# Designing a minibinder against a bacterial thioesterase

Target, a bacterial thioesterase: MTHFDLCPDTGLAITPPMAVRPEMIDYNGHVNVAFYVKLFDEGLDILFDKIGLSETYIRTRNMSFFALEAHVRYLREVHLGDEVQMRLRVLDLDPKRIHYWMELVHAKERWLSATMESISIHMDMATRRPAPFPDDIMGRLEAWYATTADQPRPEGVGQVIGIRRKPA

Starting minibinder: GAEAEAIRRARQASLDALDWGIENAEEPEDVEELKKAKQEMLDAIKAGKKMRSLFFFKTKDGEIVAKVRSEPKSKDDDDQ

Folding the sequences together gives this model.
Amino acid sequence: MTHFDLCPDTGLAITPPMAVRPEMIDYNGHVNVAFYVKLFDEGLDILFDKIGLSETYIRTRNMSFFALEAHVRYLREVHLGDEVQMRLRVLDLDPKRIHYWMELVHAKERWLSATMESISIHMDMATRRPAPFPDDIMGRLEAWYATTADQPRPEGVGQVIGIRRKPA
Amino acid sequence: GAEAEAIRRARQASLDALDWGIENAEEPEDVEELKKAKQEMLDAIKAGKKMRSLFFFKTKDGEIVAKVRSEPKSKDDDDQ
């Protein structure tokens, strides 16, 4: 049996606390924007491992999934010595794709630091072509999706990059 | 009041979902894990601690299902 924790306040899947590490910090003491993406990727690996989308899955079933698009928003800086947690919500699924939303939160103070909206595609590595998830993985993804499907989508989903101007 | 009643109903729904899983899970190891999950929830209720988890298991019919275990935060316990 597999399981993961959900954030009590939001219902999103949530990682254990993760440290902001020294190699992530630039000369000014700020987390480099590339390392925000690395933190999201590490959090994604933790959560997807719980449903069987793991390094073992890649090696034993010769399947993988690749990010196609990501949109990252940087809202409030974290610093060296902070701990963070990643929250993840599945927004939509089809037989071979996952559309998901991730939130990086300050572990102790609970404010939102960054968000990532992304879509990934499942690949058969032997053929190097898109392929449906196996039934066991798809069943877990569908059940995960169902835990939040009735909630309004996060405000940032589908937002385009641009300068926000007030109407005249 | 109304909030205490809502919390009691949410607790009971979670305990009912875990009991359903214990009765319907195909694998004996999943049944034992679900029993442990139920005991953990009973302990959290007694300790006044909130928790929320998602469990995945296969039923005797071969279906993969998920059940939510939730102990909502008591209003009386919350000063943060």
């Amino acid at each position: 049996m597999t399981h993961f924790d959900l954030c009590p306040d939001t219902g999103l899947a949530i990682t254990p606390p993760m440290a902001v590490r020294p190699e992530m910090i630039d000369y000014n003491g700020h987390v480099n924007v590339a390392f925000y993406v690395k933190l999201f990727d590490e959090g994604l690996d933790i959560l997807f491992d719980k449903i069987g989308l793991s390094e073992t899955y890649i090696r034993t079933r010769n399947m993988s999934f690749f990010a196609l698009e990501a949109h990252v928003r940087y809202l409030r800086e974290v610093h060296l010595g902070d701990e963070v947690q990643m929250r993840l919500r599945v927004l939509d699924l089809d037989p071979k794709r996952i559309h998901y939303w991730m939130e990086l939160v300050h572990a102790k103070e609970r404010w939102l630091s960054a968000t990532m909206e992304s879509i990934s595609i499942h690949m058969d590595m032997a053929t190097r072509r898109p392929a449906p998830f196996p039934d066991d993985i798809m069943g877990r993804l569908e059940a995960w999706y169902a835990t939040t499907a009735d909630q309004p989508r996060p405000e940032g989903v589908g937002q385009v990059i641009g300068i926000r101007r007030k109407p005249a | 009041g109304a909030e205490a009643e809502a919390i009691r109903r949410a607790r009971q729904a979670s305990l009912d979902a875990l009991d359903w899983g214990i009765e319907n899970a195909e694998e004996p190891e999943d049944v034992e894990e679900l029993k442990k999950a139920k005991q953990e929830m009973l302990d959290a209720i007694k300790a006044g601690k909130k928790m929320r988890s998602l469990f995945f298991f296969k039923t005797k019919d071969g279906e993969i299902v998920a059940k939510v275990r939730s102990e909502p935060k008591s209003k009386d316990d919350d000063d943060q």

Every structure and outcome here is computed rather than measured.

## Trial 1

What do the binder swaps Met41Leu, in helix 2, and Lys50Glu, in a loop, do together?

Result: The pair ranks better and becomes the running best. Glu50 still rests against target Pro8 but gives up lysine's salt bridge to target Asp9, while position 41 makes no lasting target contact. Binder Val68 gains contact with target Leu6, and binder Arg52 stops packing against Pro8. These shifts do not clearly explain the gain.

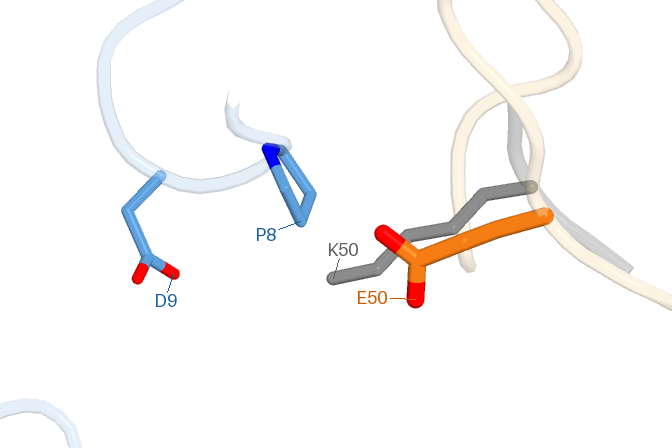
Lys50Glu near target Pro8 and Asp9, with the old side chain gray, the new one orange and target residues blue. Dashes in these pictures mark polar contacts in a single prediction; the discussion ignores those that don't recur across predictions.

## Trial 2

How does the binder fare with Glu33Arg in helix 2, plus Ile64Val and Ala66Val in strand 2?

Result: It ranks far worse, with no reliable placement on the target. Previously, Glu33 touched target Met1, Ile64 met target Asp136, Gly139 and Arg140, and Ala66 met target Ala143. The charge reversal cannot be separated from the two size changes.

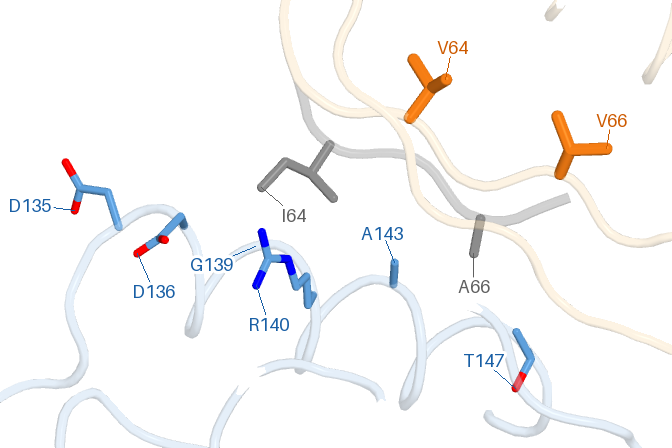
Ile64Val and Ala66Val near target Asp136, Gly139, Arg140 and Ala143.

## Trial 3

What follows from Ser53Met and Phe55Val in binder strand 1?

Result: Predicted affinity is much lower, and the binding mode is uncertain. Phe55 lay against target Met1 and His3, while Ser53 only grazed the target strand. Valine may cover too little surface, or methionine may crowd the strand.

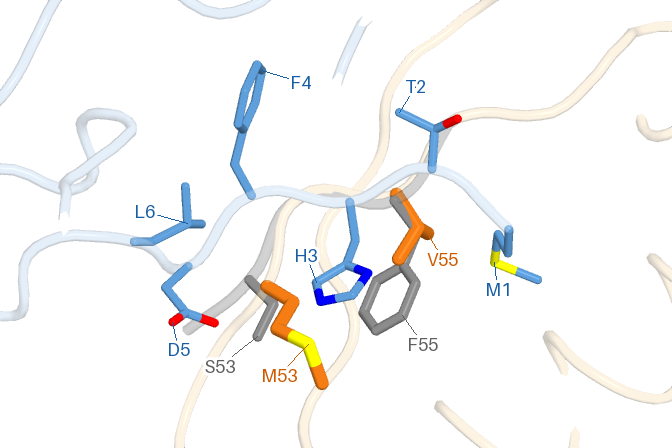
Ser53Met and Phe55Val along target Met1 to Leu6.

## Trial 4

What happens when strand 1 takes Leu54Pro, Phe55Ile and Phe56Glu?

Result: The calculation strongly disfavors the set and finds no convincing complex. Binder Leu54 and Phe56 made backbone hydrogen bonds to target Phe4 and Thr2, respectively. Proline lacks the amide hydrogen used in strand pairing, and glutamate brings charge to a largely hydrophobic patch, so either could be responsible.

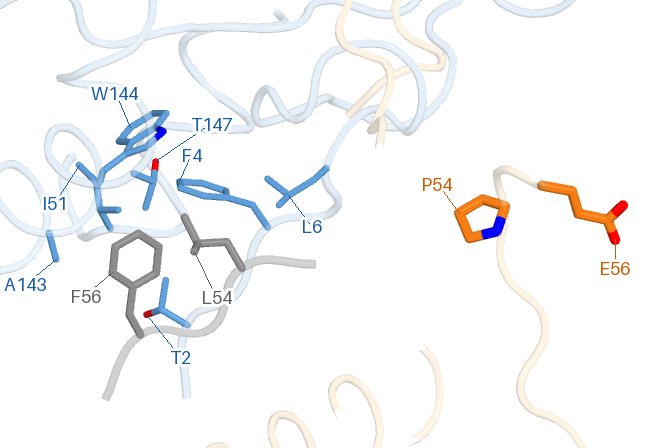
Leu54Pro and Phe56Glu, laid onto the earlier design's pose, near target Thr2, Phe4, Leu6 and Trp144.

## Trial 5

How does Phe56Met alone compare with the running best?

Result: It is predicted to bind more tightly and is carried forward. Met56 keeps the backbone bond to target Thr2 and the packing against target Thr2, Phe4, Arg140, Ala143 and Trp144. Target Met1 gains a hydrogen bond from binder Asp30 and contact with binder Phe57. A flexible side chain may settle between the target's strand and helix more easily than a rigid ring.

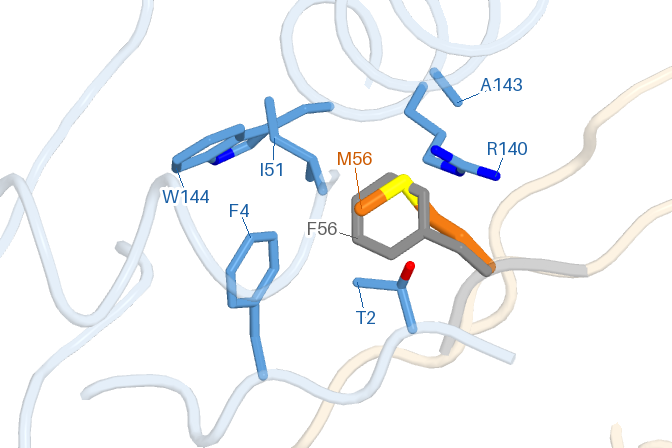
Phe56Met among target Thr2, Phe4, Arg140, Ala143 and Trp144.

## Trial 6

What is the effect of Glu33Gln in helix 2?

Result: The ranking is essentially unchanged, so the running best keeps Glu33. Both side chains lie against target Met1, suggesting that this contact does not need a negative charge.

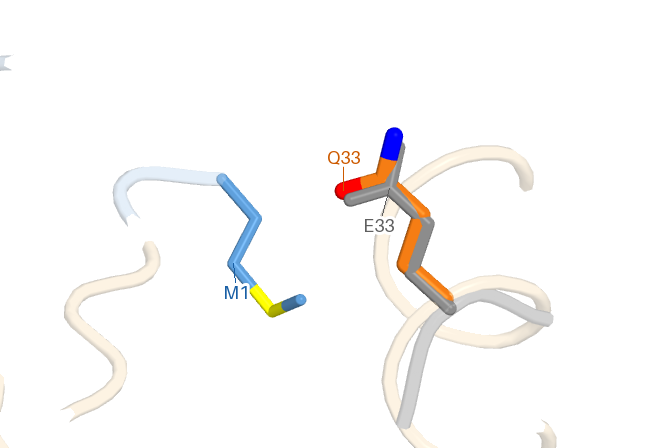
Glu33Gln beside target Met1.

## Trial 7

What does Leu54Tyr do in strand 1?

Result: It is far inferior by the score, and no dependable pose emerges. Leu54 fitted against target Phe4, Leu6 and Thr147. Tyrosine can still form backbone bonds, so its bulky, polar-tipped ring is the likelier problem.

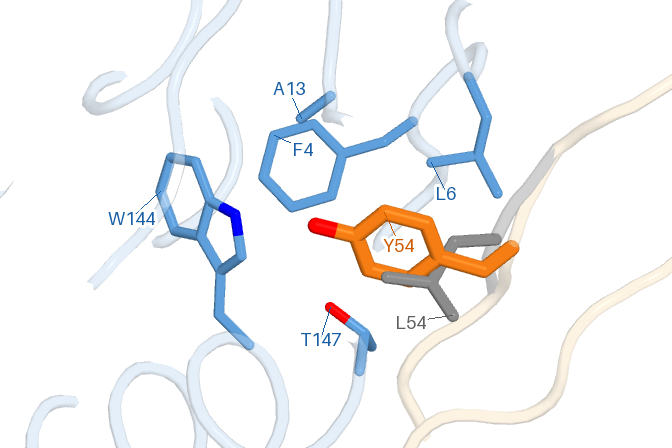
Leu54Tyr near target Phe4, Leu6, Trp144 and Thr147.

## Trial 8

How do Asp30Ala and Leu42Arg in helix 2 combine with Leu54Pro?

Result: The variant ranks far worse and cannot be placed with confidence. Alanine cannot reproduce Asp30's side-chain hydrogen bond to the target Met1 backbone, and proline probably disrupts pairing with target Phe4. Leu42 had no lasting target contact, though arginine there might disturb the binder's fold.

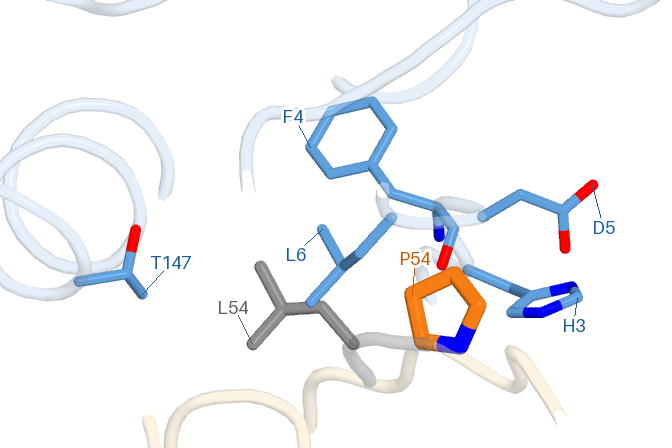
Leu54Pro, laid onto the earlier design's pose, near target Phe4, Leu6 and Thr147.

## Trial 9

What comes of two charge-preserving swaps, Glu50Asp in the loop and Arg69Lys in strand 2?

Result: Predicted affinity is lower. The shorter Asp50 loses contact with target Pro8, while position 69 still only brushes target His3. Binder Ser53 gains a hydrogen bond to His3, but binder Arg52 loses its bond to Pro8, and binder Phe55 and Phe57 leave target His3 and Met1, respectively. The losses may outweigh the gain.

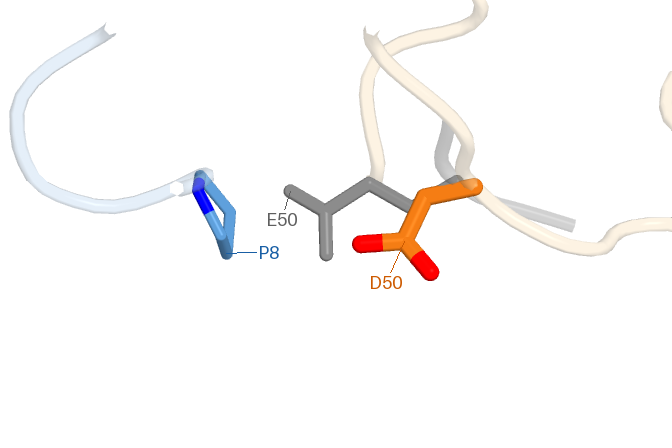
Glu50Asp beside target Pro8.

## Trial 10

How does Asp30Phe in helix 2 affect the design?

Result: It is predicted to bind more weakly. Phe30 still touches target Met1, but its ring cannot hydrogen-bond to that residue's backbone. Binder Arg52 also loses its bond to target Pro8. Packing alone seems not to replace these polar contacts.

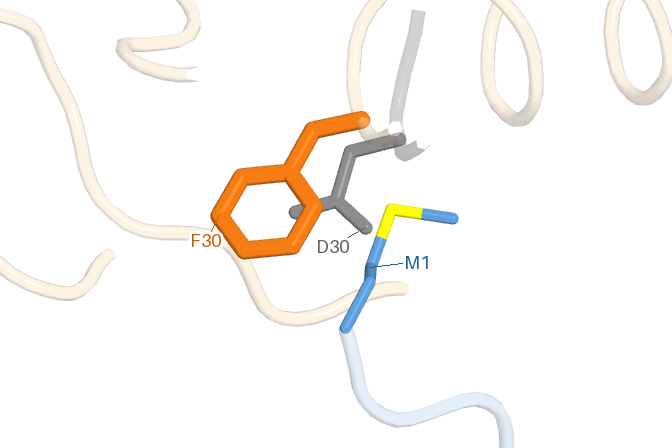
Asp30Phe beside target Met1.

## Trial 11

What happens with Glu33Lys, Ser53Ile and Met56Phe together?

Result: The combination is heavily disfavored by the calculation, leaving the pose unresolved. Phe56 supported a complex earlier, so its return seems insufficient to explain this. Suspicion falls on the positive charge near target Met1 or the branched isoleucine where serine skimmed the target strand.

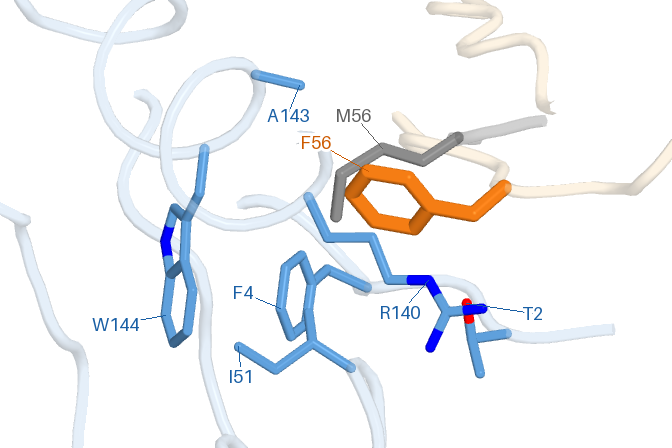
Met56Phe among target Thr2, Phe4, Arg140 and Trp144.

## Trial 12

Where does Met56Tyr rank on its own?

Result: It ranks far worse, with no trustworthy binding mode. Met56 sat between target Phe4 and the target helix bearing Ala143 and Trp144. Since phenylalanine was accommodated here, tyrosine's extra hydroxyl may lack room or a hydrogen-bond partner.

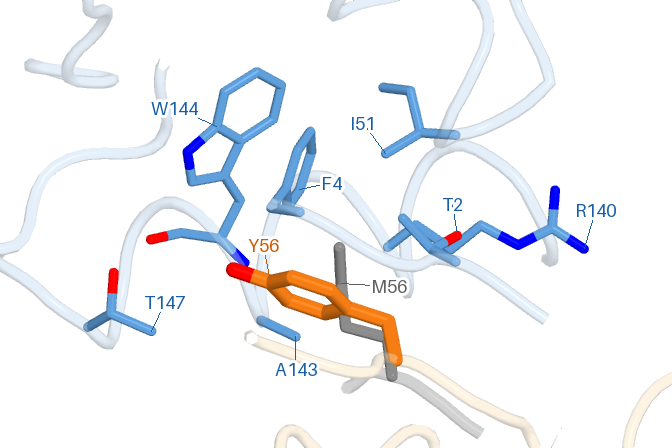
Met56Tyr near target Phe4, Ile51, Ala143 and Trp144.

## Trial 13

What do Leu54Met, Phe55Trp and Ala66Ile do across the binder's two strands?

Result: Predicted affinity is about the same, and the running best stands. Met54 and Trp55 retain their predecessors' contacts, suggesting that these hydrophobic replacements fit. Ile66 loses target Ala143, which binder Val65 picks up, and binder Ile64 leaves the target. New hydrogen bonds from binder Arg52 and Ser53 to target Cys7 and His3 may offset the losses.

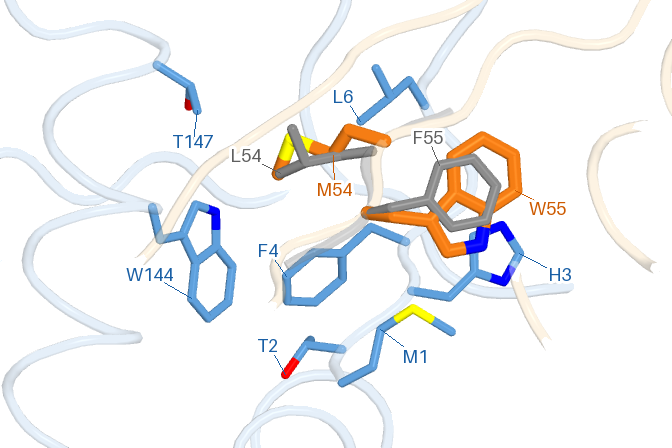
Leu54Met and Phe55Trp near target Met1, His3, Phe4 and Leu6.

## Trial 14

How does the binder respond to Leu34Tyr in helix 2 with Phe55Tyr?

Result: It is predicted to bind far more weakly, and its placement is uncertain. Both original residues pressed against target Met1, and Phe55 also met target His3. Two larger, more polar side chains may crowd this site, though neither swap is tested alone.

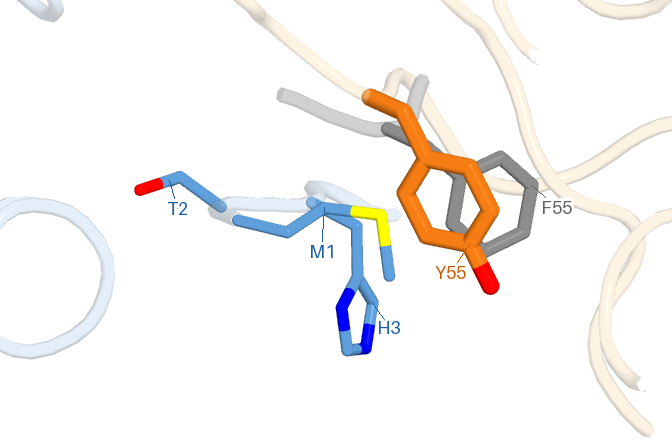
Phe55Tyr beside target Met1, Thr2 and His3.

## Trial 15

What follows from Glu5Lys in helix 1, Glu33Gln in helix 2 and Ile64Gly in strand 2?

Result: The set is far superior by the score and becomes the running best. Position 5 makes no lasting target contact, and Gln33, neutral alone in trial 6, still touches target Met1. Gly64 gives up isoleucine's contacts with target Asp136, Gly139 and Arg140, while binder Glu63 now reaches Gly139.

Binder Ser53 gains a hydrogen bond to target His3, and binder Arg52 trades its bond to target Pro8 for packing. Binder Glu50 and Met56 lose touch with target Pro8 and Phe4, respectively. Removing bulk at 64 may let strand 2 resettle against the target helix, but the charge changes could also contribute.

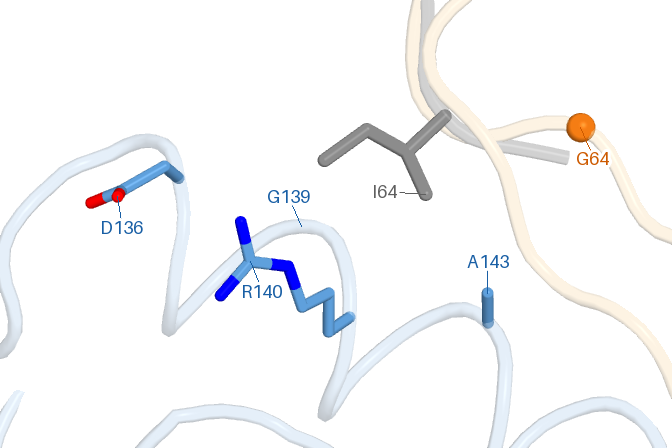
Ile64Gly near target Asp136, Gly139, Arg140 and Ala143.

## Trial 16

What is the effect of Leu34Thr, with Lys58Gln in strand 1 and Lys67Ile in strand 2?

Result: Predicted affinity is much lower, and no credible complex emerges. Leu34 touched target Met1 and Lys67 touched target Leu6, whereas Lys58 had no steady target partner. Shortening either contacting side chain could cost packing, but the cause is unresolved.

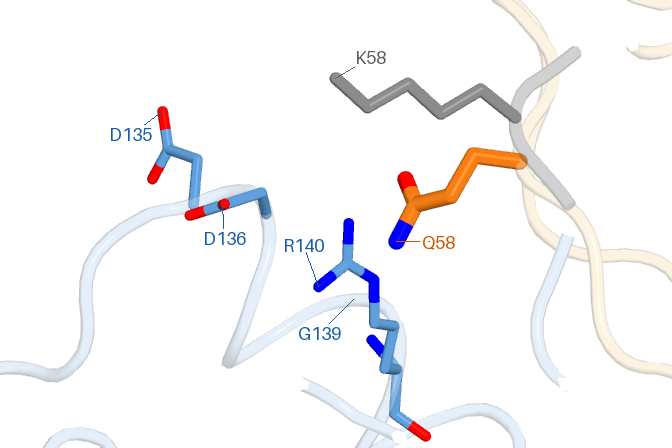
Lys58Gln with target Asp135, Asp136, Gly139 and Arg140.

## Trial 17

How do Ser53Thr, Glu63Arg and Val65Ala fare in the binder's strands?

Result: They rank far worse and are not kept. Thr53 touches target His3 without serine's hydrogen bond. Arg63 keeps target Gly139 but loses target Arg140 and Ala143, possibly through repulsion between the arginines. Ala65 loses valine's faint contact with the target helix, although binder Met56 regains target Phe4. No single swap can be blamed.

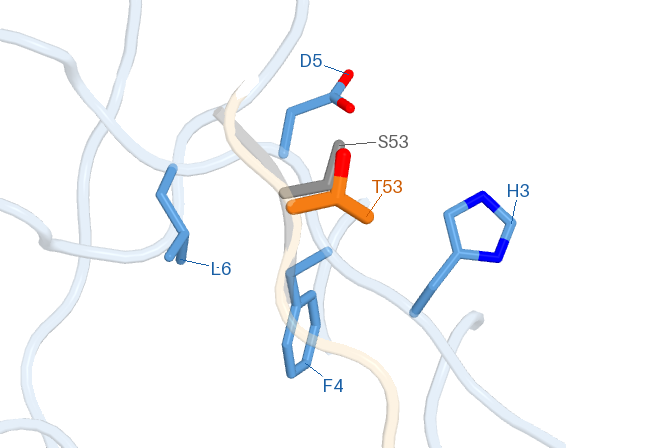
Ser53Thr along target His3, Phe4, Asp5 and Leu6.

## The final design and what the target wants

The overall best comes from trial 15 and ranks far better than the start. It carries Glu5Lys, Glu33Gln, Met41Leu, Lys50Glu, Phe56Met and Ile64Gly.

Final sequence: GAEAKAIRRARQASLDALDWGIENAEEPEDVEQLKKAKQELLDAIKAGKEMRSLFMFKTKDGEGVAKVRSEPKSKDDDDQ

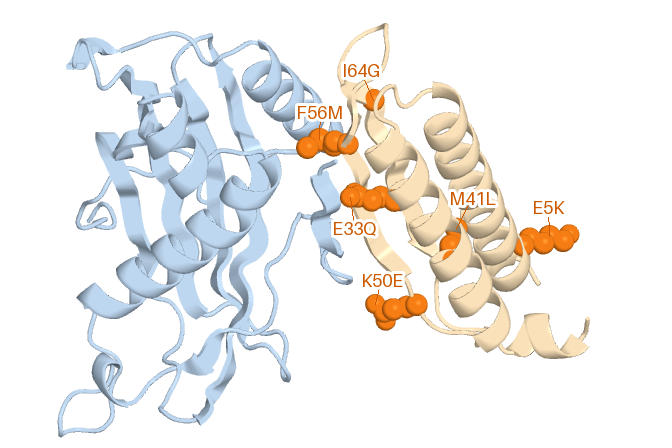
The final complex, with the target pale blue, the binder pale orange and side chains that differ from the start as orange spheres.

The predictions favor a binder strand whose positions 52, 54 and 56 pair through the backbone with target Leu6, Phe4 and Thr2. On that strand they favor methionine at 56, leucine or perhaps methionine at 54, phenylalanine or perhaps tryptophan at 55, and a small, hydrogen-bonding serine at 53.

Around target Met1, the preferred binder residues are a hydrogen-bonding Asp30, glutamate or glutamine at 33, and a hydrophobic Leu34. In binder strand 2, the best design places Glu63 against the target helix, glycine at 64, and Lys67 against target Leu6, though this evidence comes from combined swaps.

The predictions argue most directly against tyrosine at binder positions 54 or 56 and phenylalanine at 30. Proline at 54, glutamate at 56, larger residues at 53 and positive charge at 33 or 63 also look risky, but each appears only alongside other swaps.